Mutating a minibinder against a bacterial AbiEii/AbiGii toxin family protein

The target is a bacterial nucleotidyl transferase of the AbiEii/AbiGii toxin family.

Target sequence: MKDKSLLRAQRAILNLVAGKYPHVYLVGGTAISLLYRHRISEDLDFFTQRYSGKLHRDIAAWIESQTGFPSHLIAEEKRRTYVPMAVYEFETGKDAVLKVDFVKDIAALIQPRRDDGIASPEDVYYRKILAVIGWIAGRSRTGQVLAGGRQKAKDLFDIFYLSANVLPLSIWFPRHFSREAYERLAAWYLGVPRQRTVMELLELVPGCDTKTIFKELDDQVIHKLNRVYLSL

Starting minibinder sequence: MTKEEAKEILEKIIQLIAEGKIEEAKELLKKAFEETADTGKPQRAVVAFNLAFRKMEDNNDYSPKNLNYLRQIVERKLFGEE

Backbone model:
Amino acid sequence: MKDKSLLRAQRAILNLVAGKYPHVYLVGGTAISLLYRHRISEDLDFFTQRYSGKLHRDIAAWIESQTGFPSHLIAEEKRRTYVPMAVYEFETGKDAVLKVDFVKDIAALIQPRRDDGIASPEDVYYRKILAVIGWIAGRSRTGQVLAGGRQKAKDLFDIFYLSANVLPLSIWFPRHFSREAYERLAAWYLGVPRQRTVMELLELVPGCDTKTIFKELDDQVIHKLNRVYLSL
Amino acid sequence: MTKEEAKEILEKIIQLIAEGKIEEAKELLKKAFEETADTGKPQRAVVAFNLAFRKMEDNNDYSPKNLNYLRQIVERKLFGEE
């Protein structure tokens, strides 16, 4: 019941953005979920290369005017060392809130945005990789990048899903990423705390086959991509 | 290849590096990578080792401190939790 209400709100907002803002596109876990239904995902992450404070306020006002969902700007990042972004919450029903982010995209699109407002599968894949290797995240004060940038089970699952079901990582990754990016990806993957991550994966996707997930990623990241980049 | 066999090979590689025999170390590491295919922990240890070794190479820094770091990687990745 509430899942149908969530999906309806997500699609309503997506359709409104797609219909008026051709340079704004959905990425992240919800983009993958709307394309493939790989897992439940709630937040909407909109990227654009034409990011401005005026743009995200205009989009939020447009959504509010068409849906009646009250919008609230929760946080905004303007500092030069970080990617500009804004976080909104939309009240989509009684006790129902939908988080909507607007983020400045630092990368060019590989393919045009789809007509439905979702980024191409390759562009969703690309931005998932950027998130885990830490190129967008700031550096620590010592200059160390955290092992793998972002270490969340949802990212590991999303990369697994894309690799196993859409475009094998070992074939696709070398088309778009350097050896240094591979070294960061491998470090991220090798730093995954496996026992804790297994528990988090089972919470995220009840009944998923965690052994198959790690077997696929071991094969793609540790075996196949290592041959491509590091040629031992 | 077992974890114990992988440790033996990686320690031989460390010794080669300590002796300045960098090309022999690379050749043995390549062999270790091939021989650990589909083994799980052993191959992951070889790849983690190689990432550190390449950083040492990029910096031209094979000091005893860095060799000790390689020994720590061997123990952690082959015999540690996670």
């Amino acid at each position: 019941m509430k899942d149908k209400s969530l999906l309806r709100a997500q699609r309503a907002i997506l359709n409104l953005v797609a219909g008026k803002y051709p340079h704004v596109y959905l990425v992240g876990g919800t983009a993958i979920s709307l394309l493939y239904r790989h897992r439940i995902s709630e937040d909407l992450d909109f990227f654009t290369q034409r990011y401005s404070g005026k743009l995200h306020r205009d989009i939020a006002a447009w959504i509010e005017s068409q849906t009646g969902f009250p919008s609230h700007l929760i946080a905004e990042e303007k500092r030069r060392t970080y990617v500009p972004m804004a976080v909104y919450e939309f009240e989509t029903g009684k006790d129902a809130v939908l988080k909507v982010d607007f983020v400045k995209d630092i990368a060019a699109l590989i393919q045009p945005r789809r007509d439905d407002g979702i980024a191409s599968p390759e562009d969703v894949y690309y931005r998932k990789i950027l998130a885990v290797i830490g190129w967008i995240a700031g550096r620590s004060r010592t200059g160390q990048v955290l092992a793998g940038g972002r270490q969340k089970a949802k990212d590991l699952f999303d990369i697994f899903y894309l690799s196993a079901n859409v475009l094998p990582l070992s074939i696709w990754f070398p088309r778009h990423f350097s050896r240094e990016a591979y070294e960061r990806l491998a470090a991220w993957y090798l730093g995954v705390p496996r026992q804790r991550t297994v528990m988090e994966l089972l919470e995220l996707v009840p009944g998923c086959d965690t052994k198959t997930i790690f077997k696929e990623l071991d094969d793609q990241v540790i075996h196949k991509l290592n041959r491509v980049y590091l040629s031992l | 290849m077992t974890k114990e066999e992988a440790k033996e090979i990686l320690e031989k590689i460390i010794q080669l590096i300590a002796e300045g025999k960098i090309e022999e170390a690379k050749e043995l590491l390549k062999k270790a990578f091939e021989e650990t295919a589909d083994t799980g922990k052993p191959q992951r240890a070889v790849v983690a080792f190689n990432l550190a070794f390449r950083k040492m190479e990029d910096n031209n820094d094979y000091s005893p401190k860095n060799l000790n770091y390689l020994r720590q990687i061997v123990e952690r990745k082959l015999f540690g939790e996670e």

Every structure and every verdict on binding here is a computed prediction, not a measurement.

Design 1. The mutation is Arg44→Ile, in the binder's helix 3. The arginine lies against target Leu190, Arg194 and Ile222 and forms a salt bridge with target Asp218. Compared with the starting design, which remains the running best, this is a much poorer predicted binder. No reliable bound arrangement emerges. Isoleucine removes the like charge beside Arg194, but losing arginine's reach and salt bridge probably costs far more.

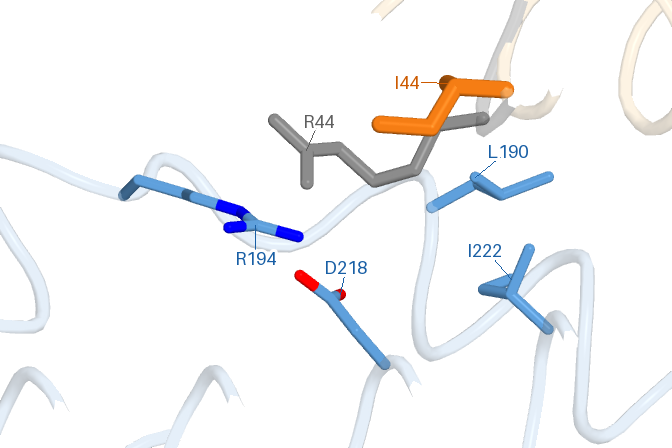
Binder Arg44→Ile with target Leu190, Arg194, Asp218 and Ile222; close-ups show the old side chain in gray, the new one in orange and target residues in blue. Each close-up shows one of several predicted models, with close polar atoms joined by dashes; the text goes by what most predictions agree on, which may be fewer bonds.

Design 2. Val46→Trp + Arg54→Leu + Glu81→Leu alters helix 3 and a loop. Val46 has no consistent target partner, Arg54 rests on target Leu230 near Arg179, and the loop's Glu81 grazes target Gln195. The modelled interaction gets weaker. The binder's placement is too uncertain to reveal new contacts, and none of the three mutations can be blamed individually.

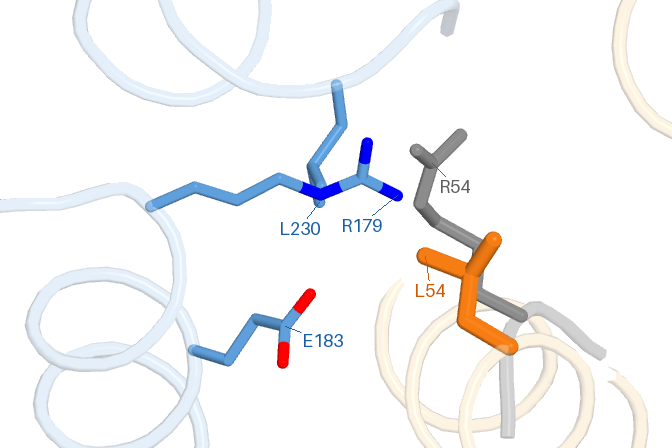
Binder Arg54→Leu with target Arg179, Glu183 and Leu230.

Design 3. Leu51→Met replaces a helix 3 leucine that sits against target Glu183 and Ala186. The result is a poorer predicted binder than the running best. Methionine keeps both partners, while binder Phe33 loses its contact with target Arg227. Leucine's branched tip may fit this surface better than a flexible, unbranched chain.

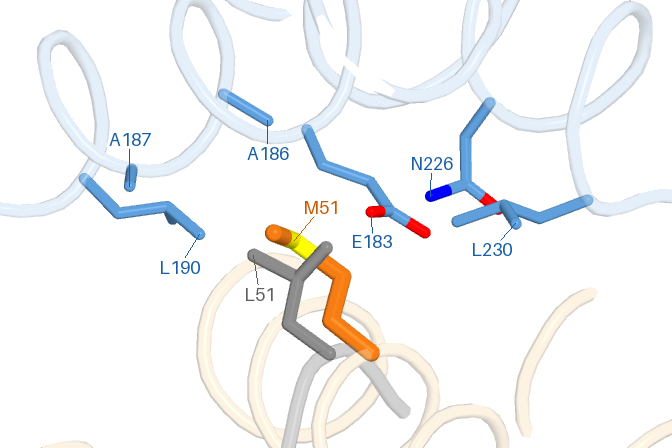
Binder Leu51→Met with target Glu183, Ala186, Ala187, Leu190, Asn226 and Leu230.

Design 4. Leu51→Ile changes the same contact with target Glu183 and Ala186. The modelled interaction weakens, and no dependable complex is found. Isoleucine matches leucine in size but branches next to the backbone and favors helices less, which suggests that shape matters here as well as hydrophobicity.

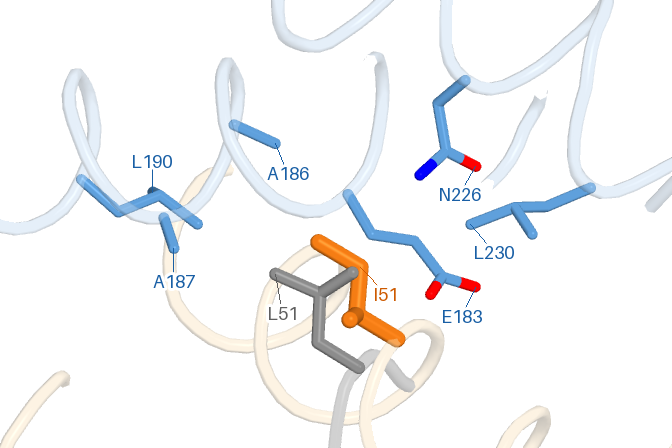
Binder Leu51→Ile with target Glu183, Ala186, Ala187, Leu190, Asn226 and Leu230.

Design 5. Arg44→Glu reverses the charge of the binder residue that pairs with target Asp218 and lies beside target Arg194. This design is a far poorer predicted binder, with no well-defined position on the target. Glutamate could in principle attract Arg194, but it is shorter than arginine and would probably repel Asp218.

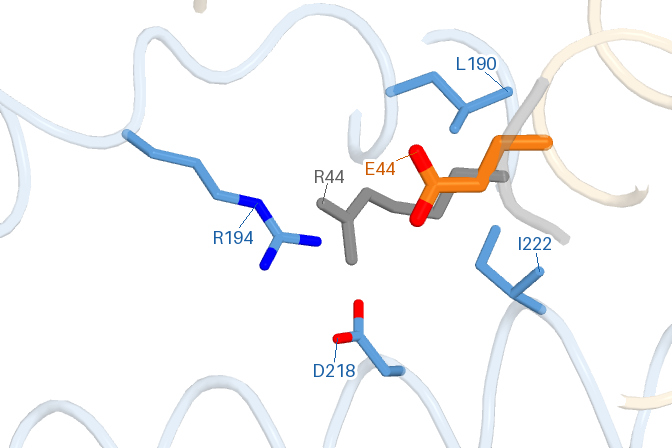
Binder Arg44→Glu with target Leu190, Arg194, Asp218 and Ile222.

Design 6. Gln43→Asn + Asn50→Gln + Leu51→Ile falls entirely within helix 3. Gln43 touches target Ile222 and hydrogen-bonds to target His223, Asn50 meets target Leu232, and Leu51 covers target Glu183 and Ala186. Together the mutations weaken the modelled interaction. Asn43 retains only the His223 bond, Gln50 hydrogen-bonds to target Asn226, and Ile51 retains only Glu183. Binder Arg44 loses target Asp218 and Ile222, and binder Asp58 now sits near the like-charged Glu183. Ile51 is a plausible contributor, given design 4, but the effects of the other two mutations cannot be separated.

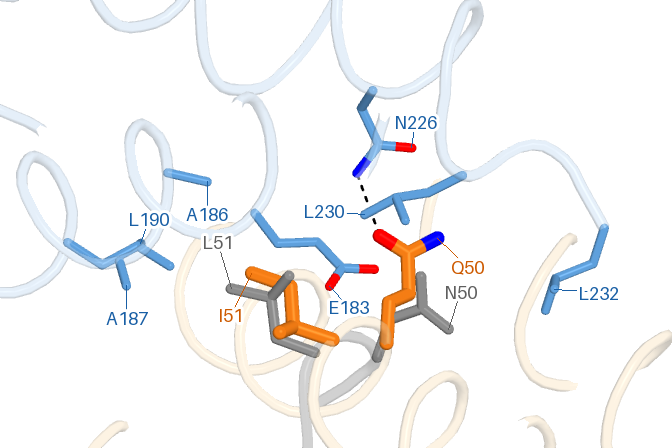
Binder Leu51→Ile + Asn50→Gln with target Glu183, Ala186, Ala187, Leu190, Asn226, Leu230 and Leu232.

Design 7. Ala37→Leu enlarges a binder loop residue that only brushes target His223. The modelled interaction is essentially unchanged, so the running best stands. Leucine settles against His223, but binder Lys30 loses target Leu232 and binder Arg44 loses target Ile222. The gain and the losses may cancel.

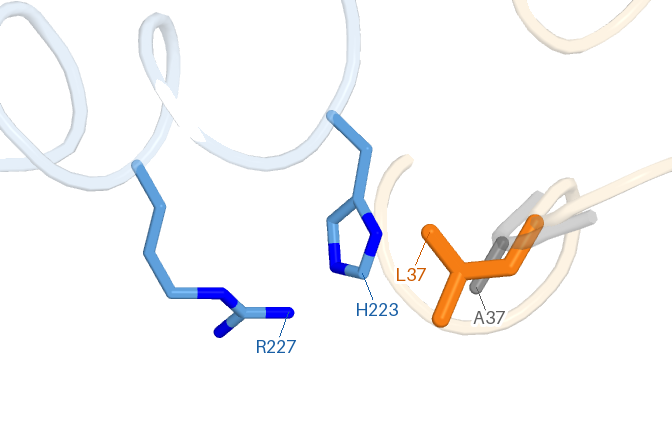
Binder Ala37→Leu with target His223 and Arg227.

Design 8. Arg44→Lys swaps one positive side chain for another amid target Leu190, Arg194, Asp218 and Ile222. The modelled interaction gets much weaker, and the binder cannot be placed with confidence. Charge alone appears insufficient. Arginine's longer reach and flat guanidinium group probably combine packing and ion pairing in a way that lysine cannot.

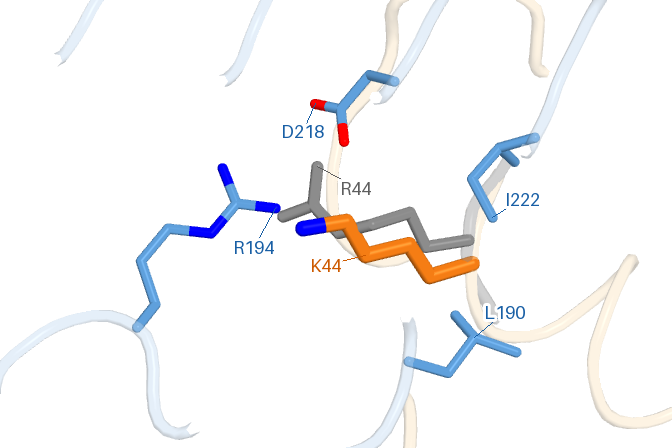
Binder Arg44→Lys with target Leu190, Arg194, Asp218 and Ile222.

Design 9. Ala48→Leu puts a larger side chain where helix 3 lightly touches target Leu190. A much poorer predicted binder results. There is no trustworthy complex to inspect, but crowding is a reasonable inference: a light contact from alanine does not mean there is room for more.

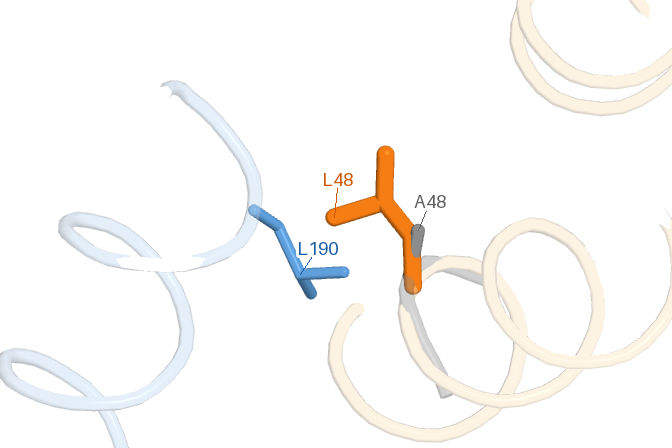
Binder Ala48→Leu with target Leu190.

Design 10. Phe49→Val shrinks a helix 3 residue that makes no lasting contact with the target. This is a much better predicted binder, and it becomes the running best. Valine has no steady target partner either, so the contacts do not explain the gain. An indirect effect on how the binder's helices fit together is possible.

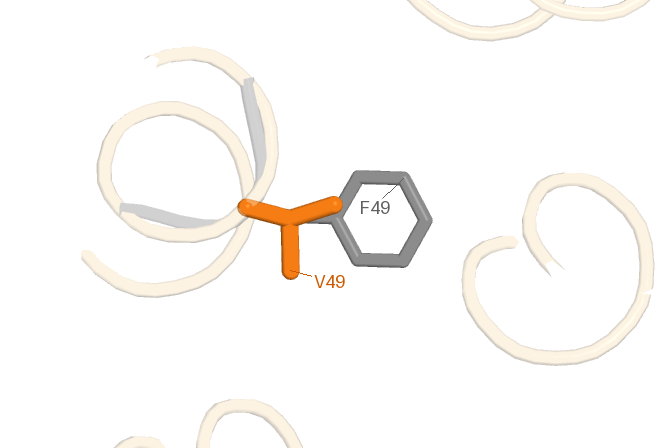
Binder Phe49→Val, with no target residue near enough to draw.

Design 11. With Val49 in place, Asn50→Gln lengthens a helix 3 residue that now only skims target Asn226, Leu230 and Leu232. The modelled interaction gets stronger, and the mutation is carried forward. Gln50 hydrogen-bonds to Asn226 and lies against Leu230. Binder Leu51 gains target Ala187, and binder Arg54 gains target Leu230 and a salt bridge to target Glu183, although binder Val47 loses Asn226. The extra methylene probably lets the side chain reach a surface that asparagine hardly meets. The same mutation appears in design 6, so a losing combination can contain a change that helps in another setting.

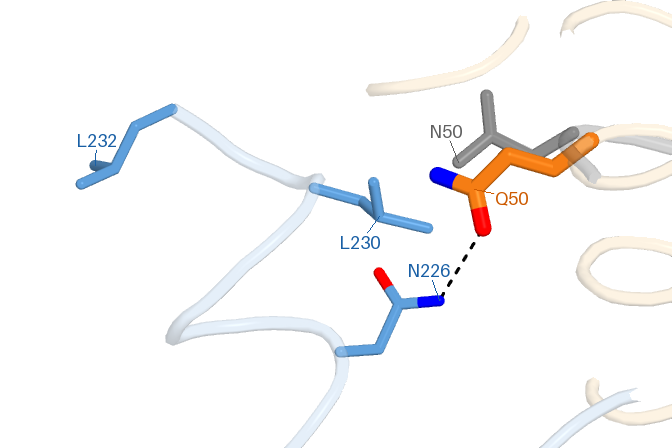
Binder Asn50→Gln with target Asn226, Leu230 and Leu232.

Design 12. Glu34→Asp + Pro42→Leu + Asp58→Lys spans two helices. In helix 2, Glu34 forms a salt bridge with target Arg227. In helix 3, Pro42 has no regular target contact and Asp58 lies near the negative charge of target Glu183. The combination is a better predicted binder, and all three mutations join the running best. Asp34 keeps the Arg227 bridge, Leu42 finds no steady partner, Lys58 forms a salt bridge with Glu183, and binder Arg44 adds packing against target Asp218. Turning repulsion into attraction at position 58 is an appealing explanation, but leucine may also suit the helix, and no design isolates any of the three.

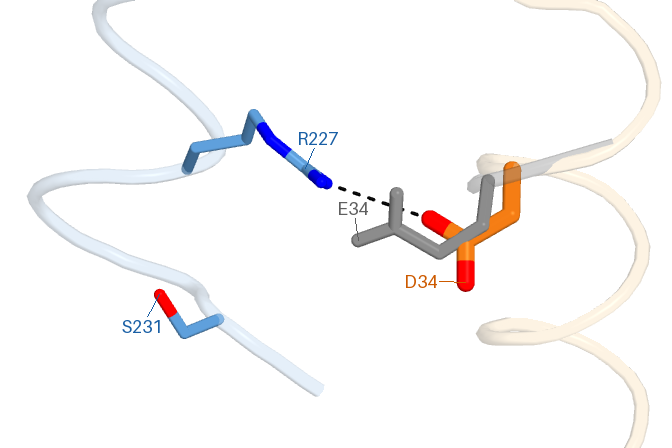
Binder Glu34→Asp with target Arg227 and Ser231.

Design 13. Arg44→Glu is now made in the updated running best, where the arginine contacts target Leu190, Arg194 and Ile222 and pairs with target Asp218. The modelled interaction becomes far weaker. Glutamate keeps Leu190 and forms a salt bridge with Arg194, but it loses Ile222 and sits near the negative Asp218. Binder Glu82 also loses its backbone hydrogen bond with target Gln195. The new ion pair apparently cannot repay these costs.

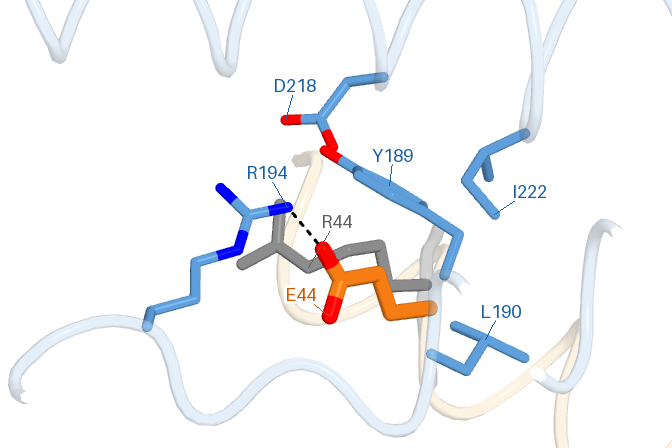
Binder Arg44→Glu with target Tyr189, Leu190, Arg194, Asp218 and Ile222.

Design 14. Arg44→Leu offers a purely hydrophobic side chain to the same patch of target Leu190, Arg194, Asp218 and Ile222. It makes a much poorer predicted binder. Leucine still meets Leu190 and Ile222 but cannot pair with Asp218, and binder Glu82 loses its salt bridge with Arg194. Taken together, the substitutions at position 44 suggest that the site needs both arginine's packing and its particular charged tip.

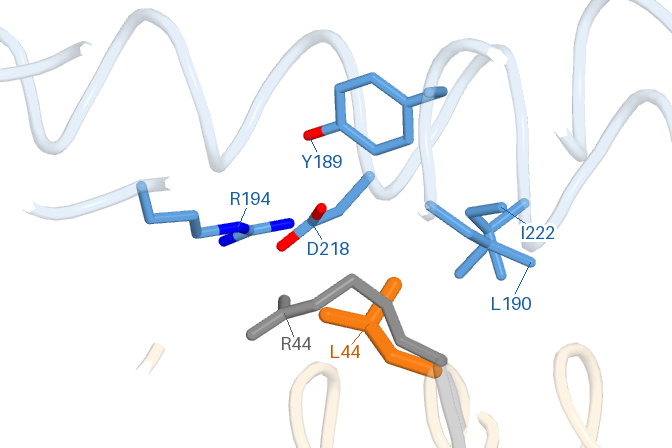
Binder Arg44→Leu with target Tyr189, Leu190, Arg194, Asp218 and Ile222.

Design 15. Lys26→Arg changes a helix 2 residue with no persistent target contact. The design is neither a better nor a poorer predicted binder, and Lys26 stays. Arginine also fails to engage the target, and binder Lys30 loses target Leu232. A charge-preserving swap outside the interface probably has little to act on.

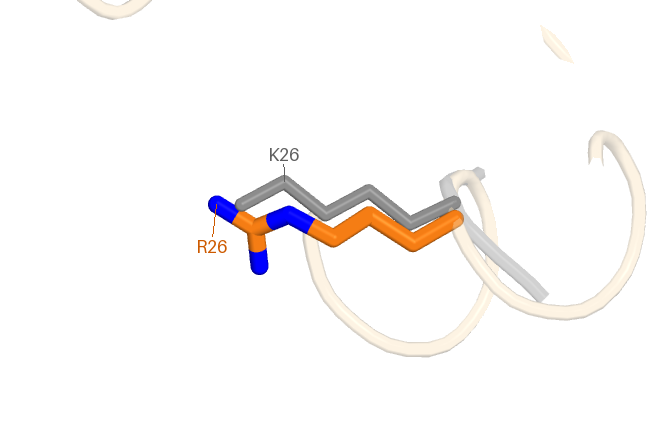
Binder Lys26→Arg, with no target residue close enough to show.

Design 16. Gln50→Met replaces the amide side chain that hydrogen-bonds to target Asn226 and rests on target Leu230 and Leu232. The modelled interaction holds about level, and the running best keeps glutamine. Methionine retains only Leu230. Binder Val47 regains Asn226, while binder Arg54 shifts its packing from target Leu230 to Arg179. The hydrogen bond therefore seems dispensable, and the length that glutamine and methionine share may matter more.

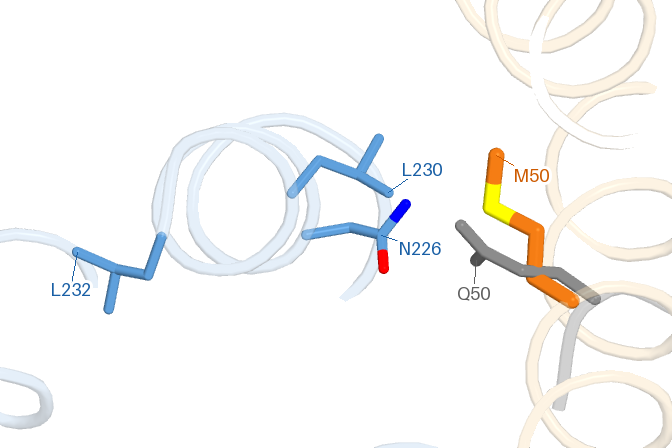
Binder Gln50→Met with target Asn226, Leu230 and Leu232.

Design 17. Ala37→Gly removes the loop methyl group that grazes target His223. There is no clear change in the modelled interaction, and alanine is retained. Glycine still brushes His223, while binder Arg44 loses its packing against target Asp218 but keeps the salt bridge. With both leucine and glycine tolerated, position 37 probably contributes little.

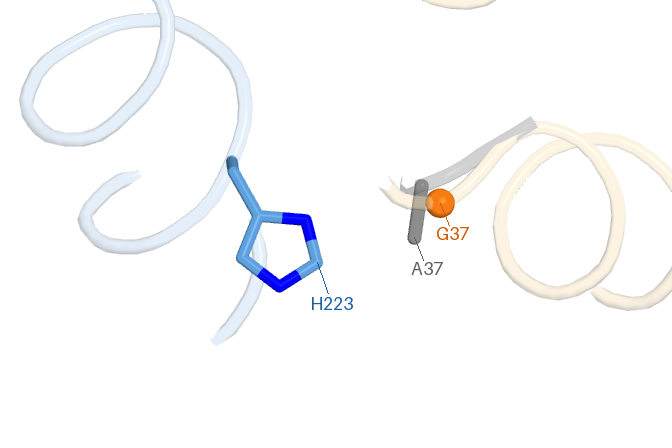
Binder Ala37→Gly with target His223.

Design 18. Arg54→Ala shortens a helix 3 residue that pairs with target Glu183, leans on target Leu230 and lies near the positive target Arg179. The modelled interaction gets weaker, so Arg54 stays. Alanine makes only glancing contact with Arg179 and Glu183. The salt bridge and packing probably outweigh any repulsion from Arg179.

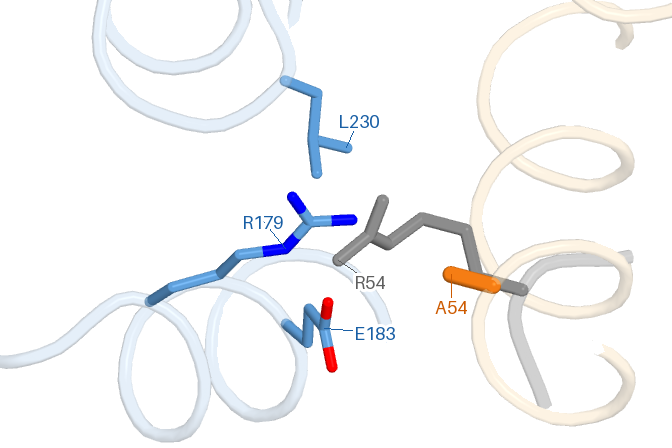
Binder Arg54→Ala with target Arg179, Glu183 and Leu230.

The overall best is design 12, a much better predicted binder than the start. It carries Glu34→Asp + Pro42→Leu + Phe49→Val + Asn50→Gln + Asp58→Lys.

Final sequence: MTKEEAKEILEKIIQLIAEGKIEEAKELLKKAFDETADTGKLQRAVVAVQLAFRKMEKNNDYSPKNLNYLRQIVERKLFGEE

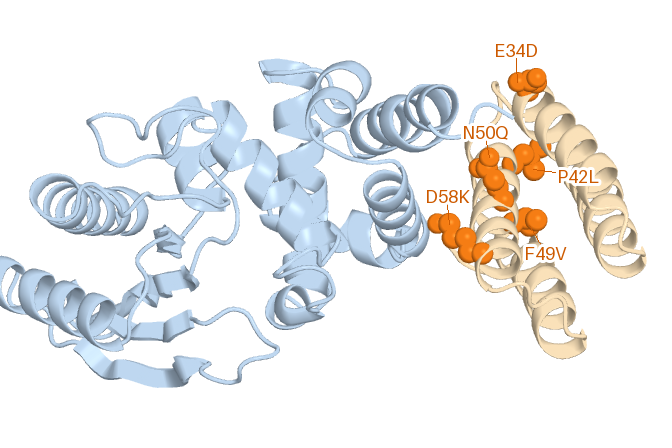
The whole final complex, with the target in pale blue, the binder in pale orange and side chains that differ from the start as orange spheres.

The predictions favor an interface built on the binder's helix 3. Their clearest preference is arginine at position 44, pairing with target Asp218 while lying across target Leu190 and Ile222. They also favor leucine at 51 against target Glu183, Ala186 and Ala187, and a long neutral side chain at 50, glutamine or methionine, that reaches target Leu230. Positive charge appears to suit target Glu183: Arg54 is supported by a single mutation, Lys58 only as part of a combination. Valine is strongly preferred to phenylalanine at 49, although neither steadily touches the target.

Around this core, binder Gln43 and Val47 meet target Ile222, binder Phe33 covers target His223, Asn226 and Arg227, and either acidic residue at 34 pairs with Arg227. Binder Lys77 bonds to the backbone of target Leu190, and binder Glu82 engages target Arg194 and Gln195. None of these positions is tested alone.

The predictions argue against replacing binder Arg44, even with lysine, enlarging Ala48 to leucine, exchanging Leu51 for isoleucine or methionine, and trimming Arg54 to alanine. In particular, a nearby like charge is a poor reason to remove an arginine that both packs against this target and forms a salt bridge with it.